# Single mutations in a nanobody designed against a bacterial GIY-YIG nuclease family protein

Target, a bacterial GIY-YIG nuclease family protein: MSKSTVTYLIHFERPIGNPDNPRGQAQHYIGCATGGHEGFRRRIEEHRKGAGARIMAFVTQTGISWDVVRTWEGTDFQIEKRLKAIHKAKRVCPICSQKKGDK

Starting nanobody (VHH), numbered sequentially along the chain: EVQLVESGGGLVQAGGSLRLSCAASGFTFSRVLMTWYRQAPGKEREWVAAIDTLGDADYADSVKGRFTISRDNSKNTVYLQMNSLKPEDTAVYYCNVGPSGRPGLRLDYWGQGTQVTVSS

A model of the two together, with the target as the first chain:
């Protein structure tokens, strides 16, 4: 059987990036892991240890808290559509939608 | 100390229903993703459903339309309503909080699980 994939959204407690370029700041990371939810959990440990994505190592080493706030288990074709939505991660983030209390 | 305590499991005939509960303590429940997993004997642990802080849920294909995850932030409790149960739903069901990266603290905890057995 083909391995399932898990797409996940990480929210940082505060944005990172160049303070002189507000449009270059980021408060989210969207990743994708193969190997089902066990693969997802191994990938998350890589991020925590600084062995994963460079942005996640930076966030962790800077002492910024982060949470996996949403996951999607799906097919490989849906992952590309979800990664394209990275430019709008705030709109799919439950933490960012919750800040007004009415969302 | 983080604690997750699952309850509500039992023996039920195929086609029946059960409602699982997971009582949580030791963390800010309203700000975290809560997840149900299950594990049948001899099989790998399987993700079942997750619910975010706004109550938006996602489900494994094998349970969509039959299971409903919900949360009550005032009671620090997450639920799994299981309808139209099948023998293949037989498993120990686990509640999970996490994962996250926090300085000095790793929030990734599991309950002890509650057994669900569905007879044919």
């Amino acid at each position: 059987m083909s391995k399932s994939t898990v797409t996940y959204l990480i929210h940082f407690e505060r944005p990172i990036g160049n303070p002189d370029n507000p449009r270059g700041q980021a408060q989210h990371y969207i990743g994708c892991a193969t190997g089902g939810h066990e693969g997802f959990r191994r990938r998350i440990e890589e991020h925590r240890k600084g062995a994963g994505a460079r942005i996640m190592a930076f966030v962790t080493q800077t002492g910024i808290s982060w949470d996996v706030v949403r996951t999607w288990e799906g097919t490989d074709f849906q992952i590309e559509k979800r990664l394209k939505a990275i430019h709008k991660a705030k709109r799919v983030c439950p933490i960012c939608s919750q800040k007004k209390g009415d969302k | 100390e983080v604690q997750l305590v699952e309850s509500g499991g039992g023996l039920v005939q195929a086609g029946g229903s059960l409602r699982l509960s997971c009582a949580a303590s030791g963390f800010t429940f309203s700000r975290v993703l809560m997840t149900w997993y299950r594990q049948a004997p001899g099989k790998e642990r399987e993700w079942v459903a997750a619910i975010d802080t706004l109550g938006d849920a996602d489900y494994a294909d094998s349970v969509k339309g039959r299971f409903t995850i919900s949360r009550d932030n005032s009671k620090n409790t997450v639920y799994l309503q299981m309808n139209s149960l099948k023998p293949e739903d037989t498993a120990v069901y686990y509640c999970n909080v996490g994962p996250s990266g926090r300085p000095g603290l790793r929030l990734d905890y599991w309950g002890q699980g509650t057994q669900v057995t569905v007879s044919s």

Every structure and every effect on binding described here was predicted by computation, not measured.

## Round 1: p.Pro103Leu

The CDR3 mutation p.Pro103Leu had a neutral predicted effect. Proline had rested against target Gly63 and Ser65, whereas leucine only grazed Gly63, and binder Pro99 lost its packing with target Val68. These contacts apparently mattered little, and the starting design remained the parent sequence.

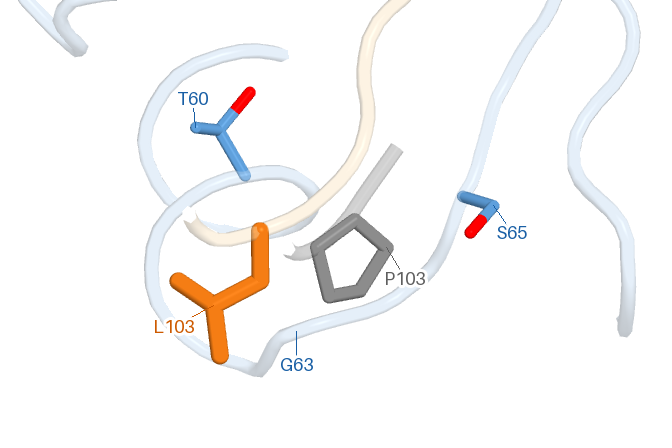
The p.Pro103Leu site near target Thr60, Gly63 and Ser65, with the old side chain in gray, the new one in orange and target residues in blue. Dashes in these pictures mark polar contacts in a single prediction; the text goes by what most predictions agree on, which may be fewer bonds.

## Round 2: p.Arg31Ser

In CDR1, p.Arg31Ser brought neither a predicted gain nor a loss. Arginine had only brushed target Ile95, and serine made similarly faint contact with Val69 and Ile95. Elsewhere, binder Arg106 stopped packing against target Arg48. With no salt bridge at position 31 in this pose, there was probably little to lose by removing the charge. The parent sequence was kept.

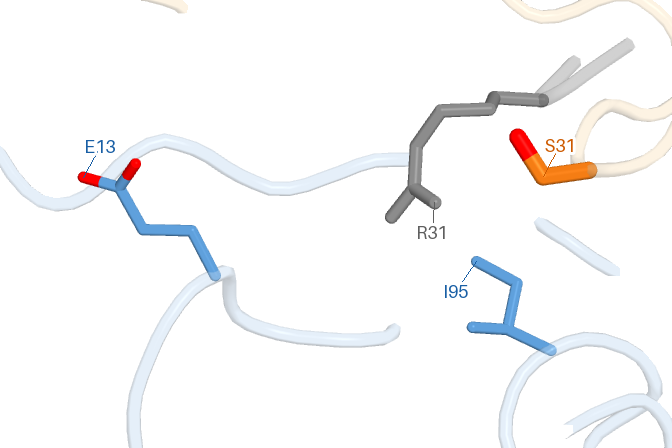
The p.Arg31Ser mutation beside target Glu13 and Ile95.

## Round 3: p.Ser30Arg

The predicted effect of p.Ser30Arg, also in CDR1, was negligible. Serine had lain at the margin of the interface, just reaching target Gln98. The longer arginine extended to target Asp102 and Lys103 as well, but only lightly, and formed no salt bridge with the aspartate. The mutation was not retained.

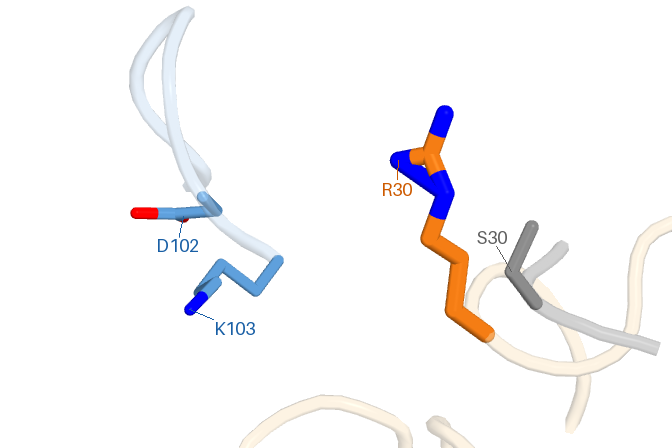
The p.Ser30Arg mutation with target Asp102 and Lys103.

## Round 4: p.Ser30Ala

Predicted binding was essentially unchanged by p.Ser30Ala. Alanine kept the same glancing contact with target Gln98 despite lacking the hydroxyl group. Since a long charged residue and a small nonpolar one were both tolerated, position 30 appeared to contribute little. The parent sequence stayed as it was.

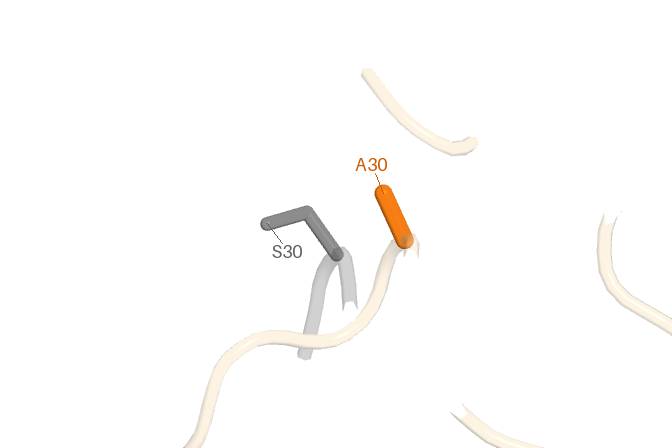
The p.Ser30Ala mutation, with no target residue near enough to be drawn.

## Round 5: p.Asp58Gln

The CDR2 mutation p.Asp58Gln produced a predicted gain. Aspartate had skimmed target Thr71, Trp72 and Glu73, whereas glutamine formed a hydrogen bond with Thr71, on a target strand. Glutamine is longer, uncharged and able to donate hydrogen bonds, so it plausibly reached a partner more easily while removing a negative charge from the vicinity of Glu73.

The gain came even though binder Pro99 lost its packing with target Val68, and binder Arg106 lost both its salt bridge to target Glu45 and its packing with Arg48. This variant became the parent sequence.

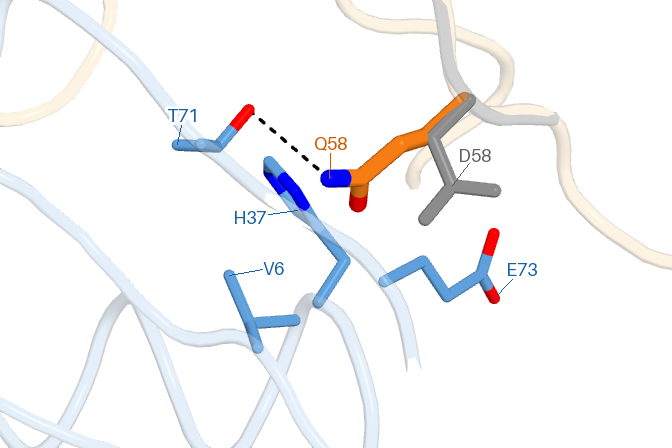
The p.Asp58Gln mutation, with the old binder superimposed on the new pose, among target Val6, His37, Thr71 and Glu73.

## Round 6: p.Gly101Leu

For p.Gly101Leu in CDR3, the predicted effect was negative. Glycine had formed a main-chain hydrogen bond with target Trp66. Leucine preserved it and added packing against Thr60 and Trp66, while the Pro99 and Arg106 contacts lost by the binder in round 5 returned. The contacts therefore did not explain the outcome. One possibility was that the loop needed a backbone conformation that glycine adopts more easily than other residues. Gly101 was kept.

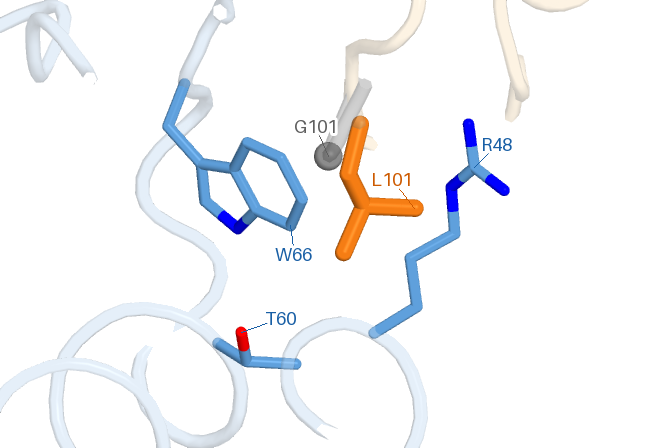
The p.Gly101Leu mutation near target Arg48, Thr60 and Trp66.

## Round 7: p.Leu54Val

A predicted gain followed from p.Leu54Val in CDR2. Leucine and valine both lay against target Arg70 and Pro94, and the only other change was that binder framework residue Tyr37 ceased to pack against target Arg41. The contacts offered no clear reason for the gain, although a shorter, less flexible hydrophobic side chain may have fitted more comfortably against the proline ring and the aliphatic part of the arginine. Val54 joined Gln58 in the parent sequence.

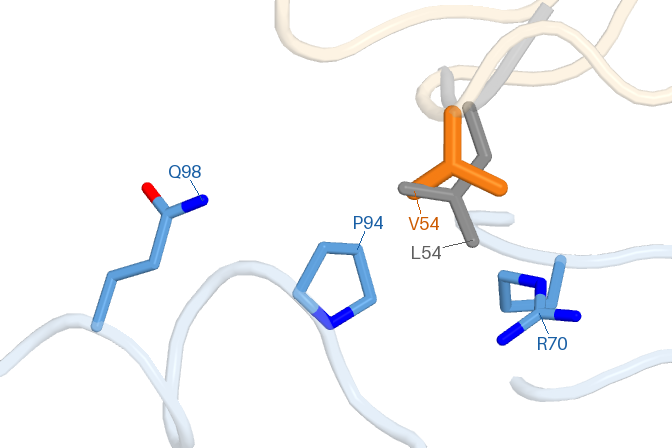
The p.Leu54Val mutation with target Arg70, Pro94 and Gln98.

## Round 8: p.Asp52Gly

The CDR2 mutation p.Asp52Gly caused a large predicted loss. In the parent sequence, aspartate lay against target Arg70, formed a salt bridge with it and hydrogen-bonded to the backbone of Thr71. Glycine could replace none of this and merely grazed target Val69.

The disruption extended further: binder Leu33, Val54 and Arg102 lost their packing with target Val68, Arg70 and Asp67, respectively, and binder Arg45 came close to the similarly charged target Arg41. New packing of binder Trp47 with target Glu73, and of binder Gln58 with target Trp72, did not compensate. The carboxylate of Asp52 thus appeared to anchor CDR2 to the target strand, and it was preserved.

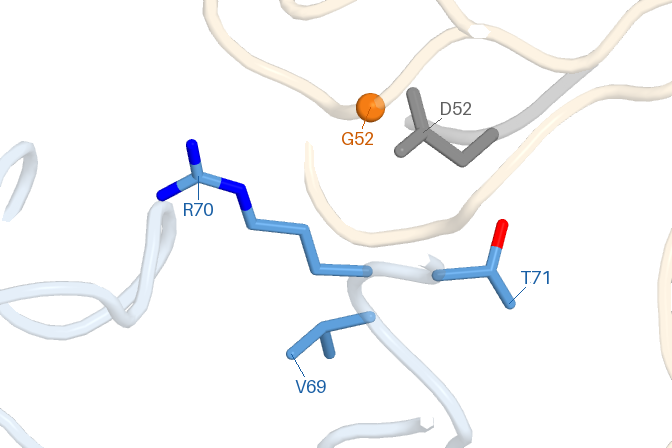
The p.Asp52Gly mutation opposite target Val69, Arg70 and Thr71.

## Round 9: p.Arg106Gln

In CDR3, p.Arg106Gln had a positive predicted effect. Arginine, without its salt bridge to target Glu45 since round 5, had been left close to the positive charge of target Arg48. Glutamine packed against that helical residue instead, probably relieving the repulsion while keeping a polar side chain on the surface.

Binder Gly101 lost its main-chain hydrogen bond with target Trp66, and binder Arg102 its packing with target Asp67, but the balance was favorable. The parent sequence now carried Val54, Gln58 and Gln106.

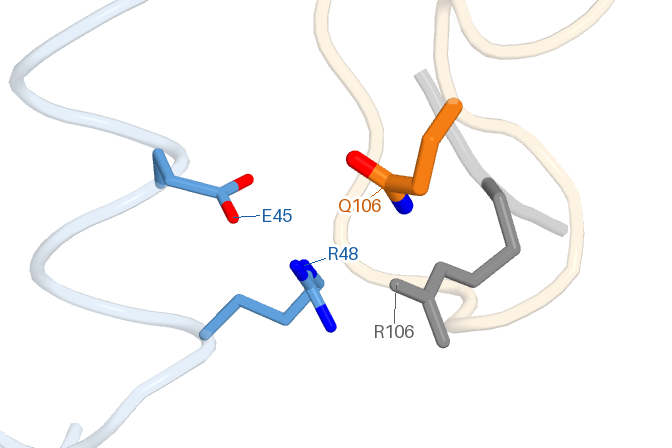
The p.Arg106Gln mutation beside target Glu45 and Arg48.

## Round 10: p.Gly101Ser

The result of p.Gly101Ser in CDR3 was a predicted loss. Glycine now made only light contact with target Arg48 and Trp66, whereas serine lay against Trp66 and hydrogen-bonded to its backbone. Binder Leu33 also gained packing with target Val69. However, binder Arg31 lost a salt bridge with target Glu13 that was present in the parent sequence. Even a small side chain was disfavored here, suggesting that bulk alone was not the difficulty. The mutation was discarded.

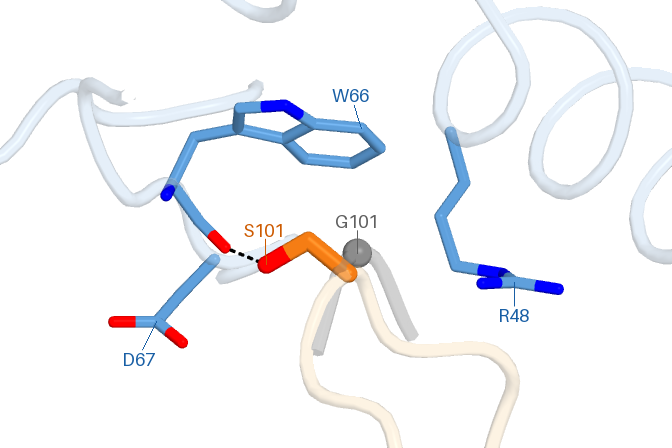
The p.Gly101Ser mutation with target Arg48, Trp66 and Asp67.

## Round 11: p.Gly98Phe

No appreciable predicted change accompanied p.Gly98Phe in CDR3. Glycine had scarcely reached target Arg41, whereas the aromatic ring lay against the helical face formed by His37, Phe40, Arg41 and Ile44. Binder Pro99 lost contact with target Phe40 and gained packing with Glu45, and binder Gln106 lost its packing with target Arg48. The backbones of binder Ser100 and Gly101 gained hydrogen bonds to target Arg48 and Trp66, respectively.

Phenylalanine seemed largely to take over a surface that Pro99 had already covered, exchanging contacts without net benefit. The parent sequence was unchanged.

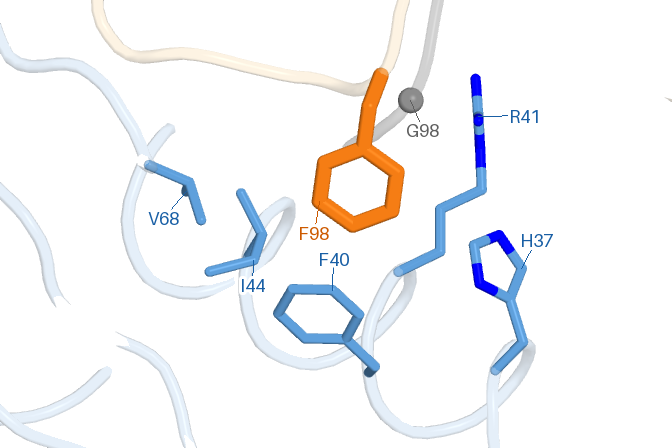
The p.Gly98Phe mutation among target His37, Phe40, Arg41, Ile44 and Val68.

## Round 12: p.Gly101Met

The predicted effect of p.Gly101Met in CDR3 was negative. Methionine turned the faint contacts of glycine with target Arg48 and Trp66 into packing and restored the main-chain hydrogen bond with Trp66. Binder Leu33 gained packing with target Thr71, and binder Pro99 a main-chain hydrogen bond with target Val68.

Against this, binder Arg31 lost its salt bridges to target Glu13 and Asp67, and binder Gln58 exchanged packing with target Val6 for Glu73. Accommodating a side chain at position 101 may have disturbed the fit elsewhere, and glycine was retained.

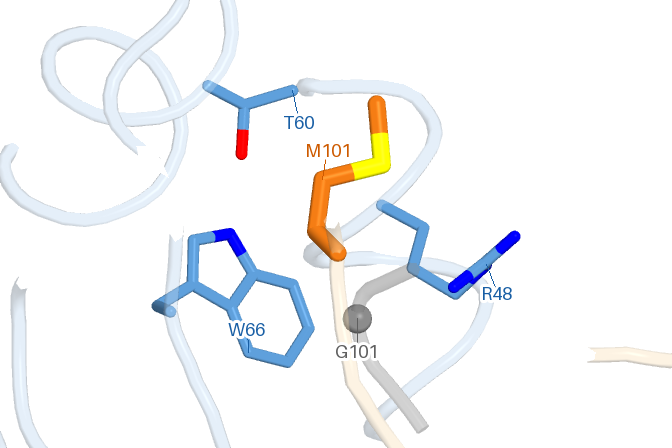
The p.Gly101Met mutation near target Arg48, Thr60 and Trp66.

## Round 13: p.Arg31Ser

Applied to the current parent sequence, p.Arg31Ser in CDR1 gave a predicted loss. Arginine now formed salt bridges with target Glu13, in a loop, and Asp67, in a strand, and lay against Ile95. Serine, short and uncharged, only brushed Asp67, Val68, Val69 and Ile95. Binder Gln58 lost its packing with target Val6, and binder Lys64 its salt bridge with target Glu73, although binder Gly101 regained its main-chain bond to target Trp66.

The same mutation had been neutral in round 2, when arginine was hardly engaged. Its cost evidently depended on the contacts available in the surrounding design. Arg31 was kept.

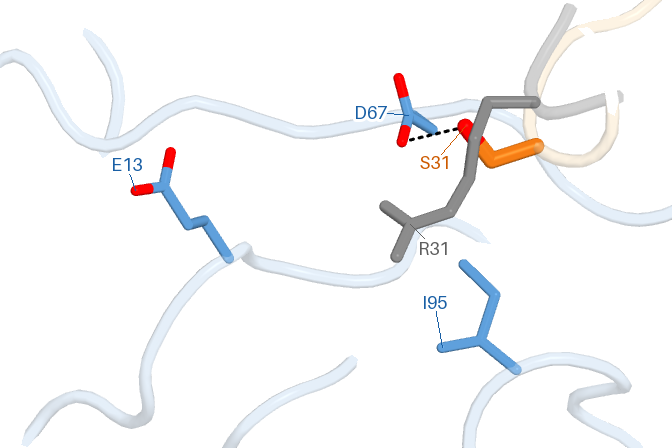
The p.Arg31Ser mutation with target Glu13, Asp67 and Ile95.

## Round 14: p.Gly101Tyr

In CDR3, p.Gly101Tyr led to a predicted loss. Where glycine had only skimmed target Arg48 and Trp66, tyrosine packed against Arg48, Thr60, Ile64 and Trp66 and formed hydrogen bonds with the backbones of Thr60 and Trp66. Binder Pro99 also gained packing and a main-chain bond with target Val68. Yet binder Arg31 lost its salt bridge to target Glu13, binder Gln58 traded target Val6 for Glu73, and binder Gln106 lost its packing with target Arg48.

Like leucine, serine and methionine, tyrosine added local contacts but fared worse than glycine, consistent with a need for backbone freedom at this position. The parent sequence was retained.

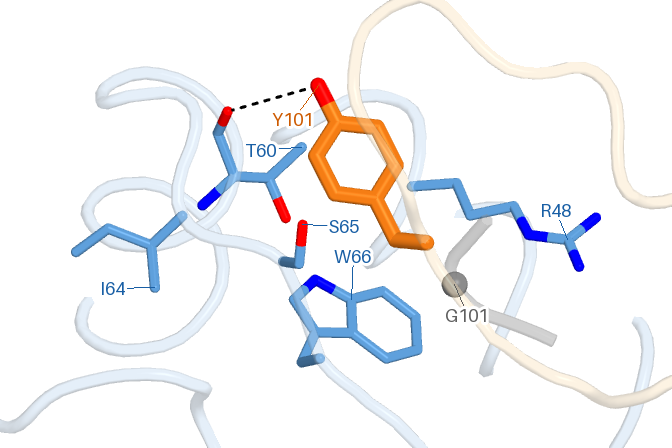
The p.Gly101Tyr mutation among target Arg48, Thr60, Ile64, Ser65 and Trp66.

## Round 15: p.Leu33Arg

The CDR1 mutation p.Leu33Arg had a negative predicted effect. Leucine had lain against the hydrophobic target residues Phe40 and Val68. Arginine kept Phe40 but lost Val68, packed against Thr71 and hydrogen-bonded to His37 and Thr71, and the binder shifted on the target.

In the new pose, binder Asn96 hydrogen-bonded to target Arg41, and binder Ser100 gained packing and a hydrogen bond with target Asp67. Binder Gln58, Lys64 and Pro99 lost their contacts with target Val6, Glu73 and Arg41, respectively. A long charged side chain was probably ill suited to this nonpolar patch, and Leu33 was kept.

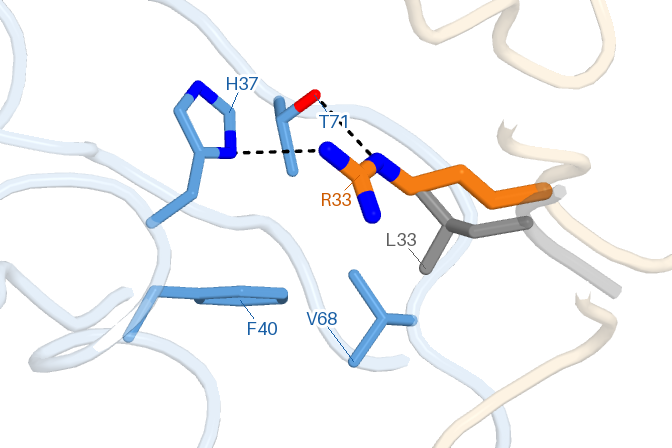
The p.Leu33Arg mutation with target His37, Phe40, Val68 and Thr71.

## Round 16: p.Tyr59Val

A predicted loss resulted from p.Tyr59Val in CDR2. Tyrosine had made no consistent contact with the target, and valine only grazed target Glu73. The backbone of binder Ser100 gained a hydrogen bond to target Arg48, while binder Arg31 lost its salt bridge with target Glu13. Direct contacts at position 59 did not explain the result, so the aromatic ring may have supported the nanobody's own structure. The mutation was not adopted.

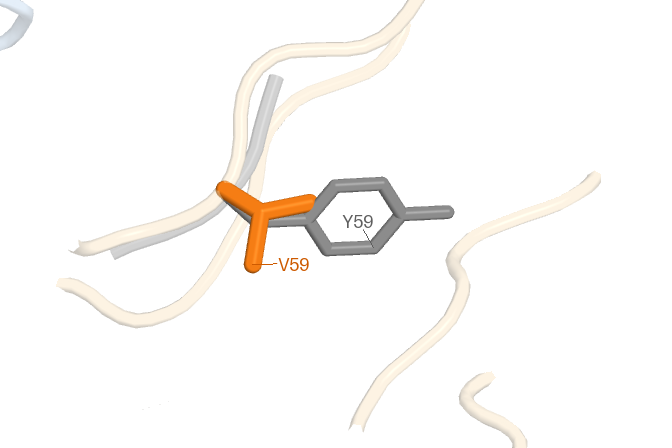
The p.Tyr59Val mutation, with no target residue within drawing distance.

## The final design

The best design was the parent sequence established in round 9, carrying p.Leu54Val, p.Asp58Gln and p.Arg106Gln. It showed a large predicted gain over the starting nanobody, and its interface was modelled with moderate confidence.

Final sequence: EVQLVESGGGLVQAGGSLRLSCAASGFTFSRVLMTWYRQAPGKEREWVAAIDTVGDAQYADSVKGRFTISRDNSKNTVYLQMNSLKPEDTAVYYCNVGPSGRPGLQLDYWGQGTQVTVSS

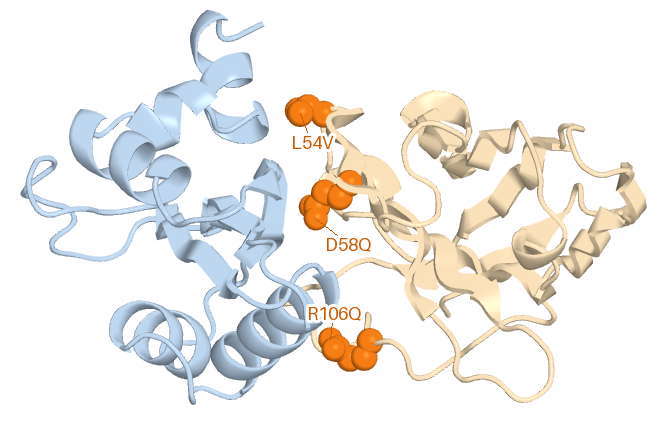
The whole final complex, with the target in pale blue, the binder in pale orange and the side chains that differ from the start as orange spheres.

## What the predictions favored against this target

The predictions favored a binder that matched the charges along the target strand from Asp67 to Glu73. The clearest requirement was binder Asp52, whose carboxylate engaged target Arg70 and the backbone of Thr71. Binder Arg31 supplied a long, positive side chain for target Glu13 and Asp67. Binder Asp56, Lys64 and Arg102 added salt bridges to target Arg70, Glu73 and Asp67, respectively, although these positions were never mutated. Neutral glutamine was preferred to aspartate at binder position 58, by target Val6 and Thr71, and to arginine at position 106, by target Arg48.

The nonpolar contacts suited compact side chains: binder Leu33 against target Phe40 and Val68, Val54 against Arg70 and Pro94, and the untested Pro99 against the helix bearing His37, Phe40, Arg41 and Ile44. Binder positions 30, 98 and 103 tolerated the substitutions tried without benefiting from them.

The predictions argued against stripping the charged side chains from binder Asp52 or an engaged Arg31, placing arginine at position 33, leaving a positive charge beside target Arg48, and exchanging binder Tyr59 for valine. They also favored keeping glycine at binder position 101, where every replacement tried made additional contacts and still gave a predicted loss.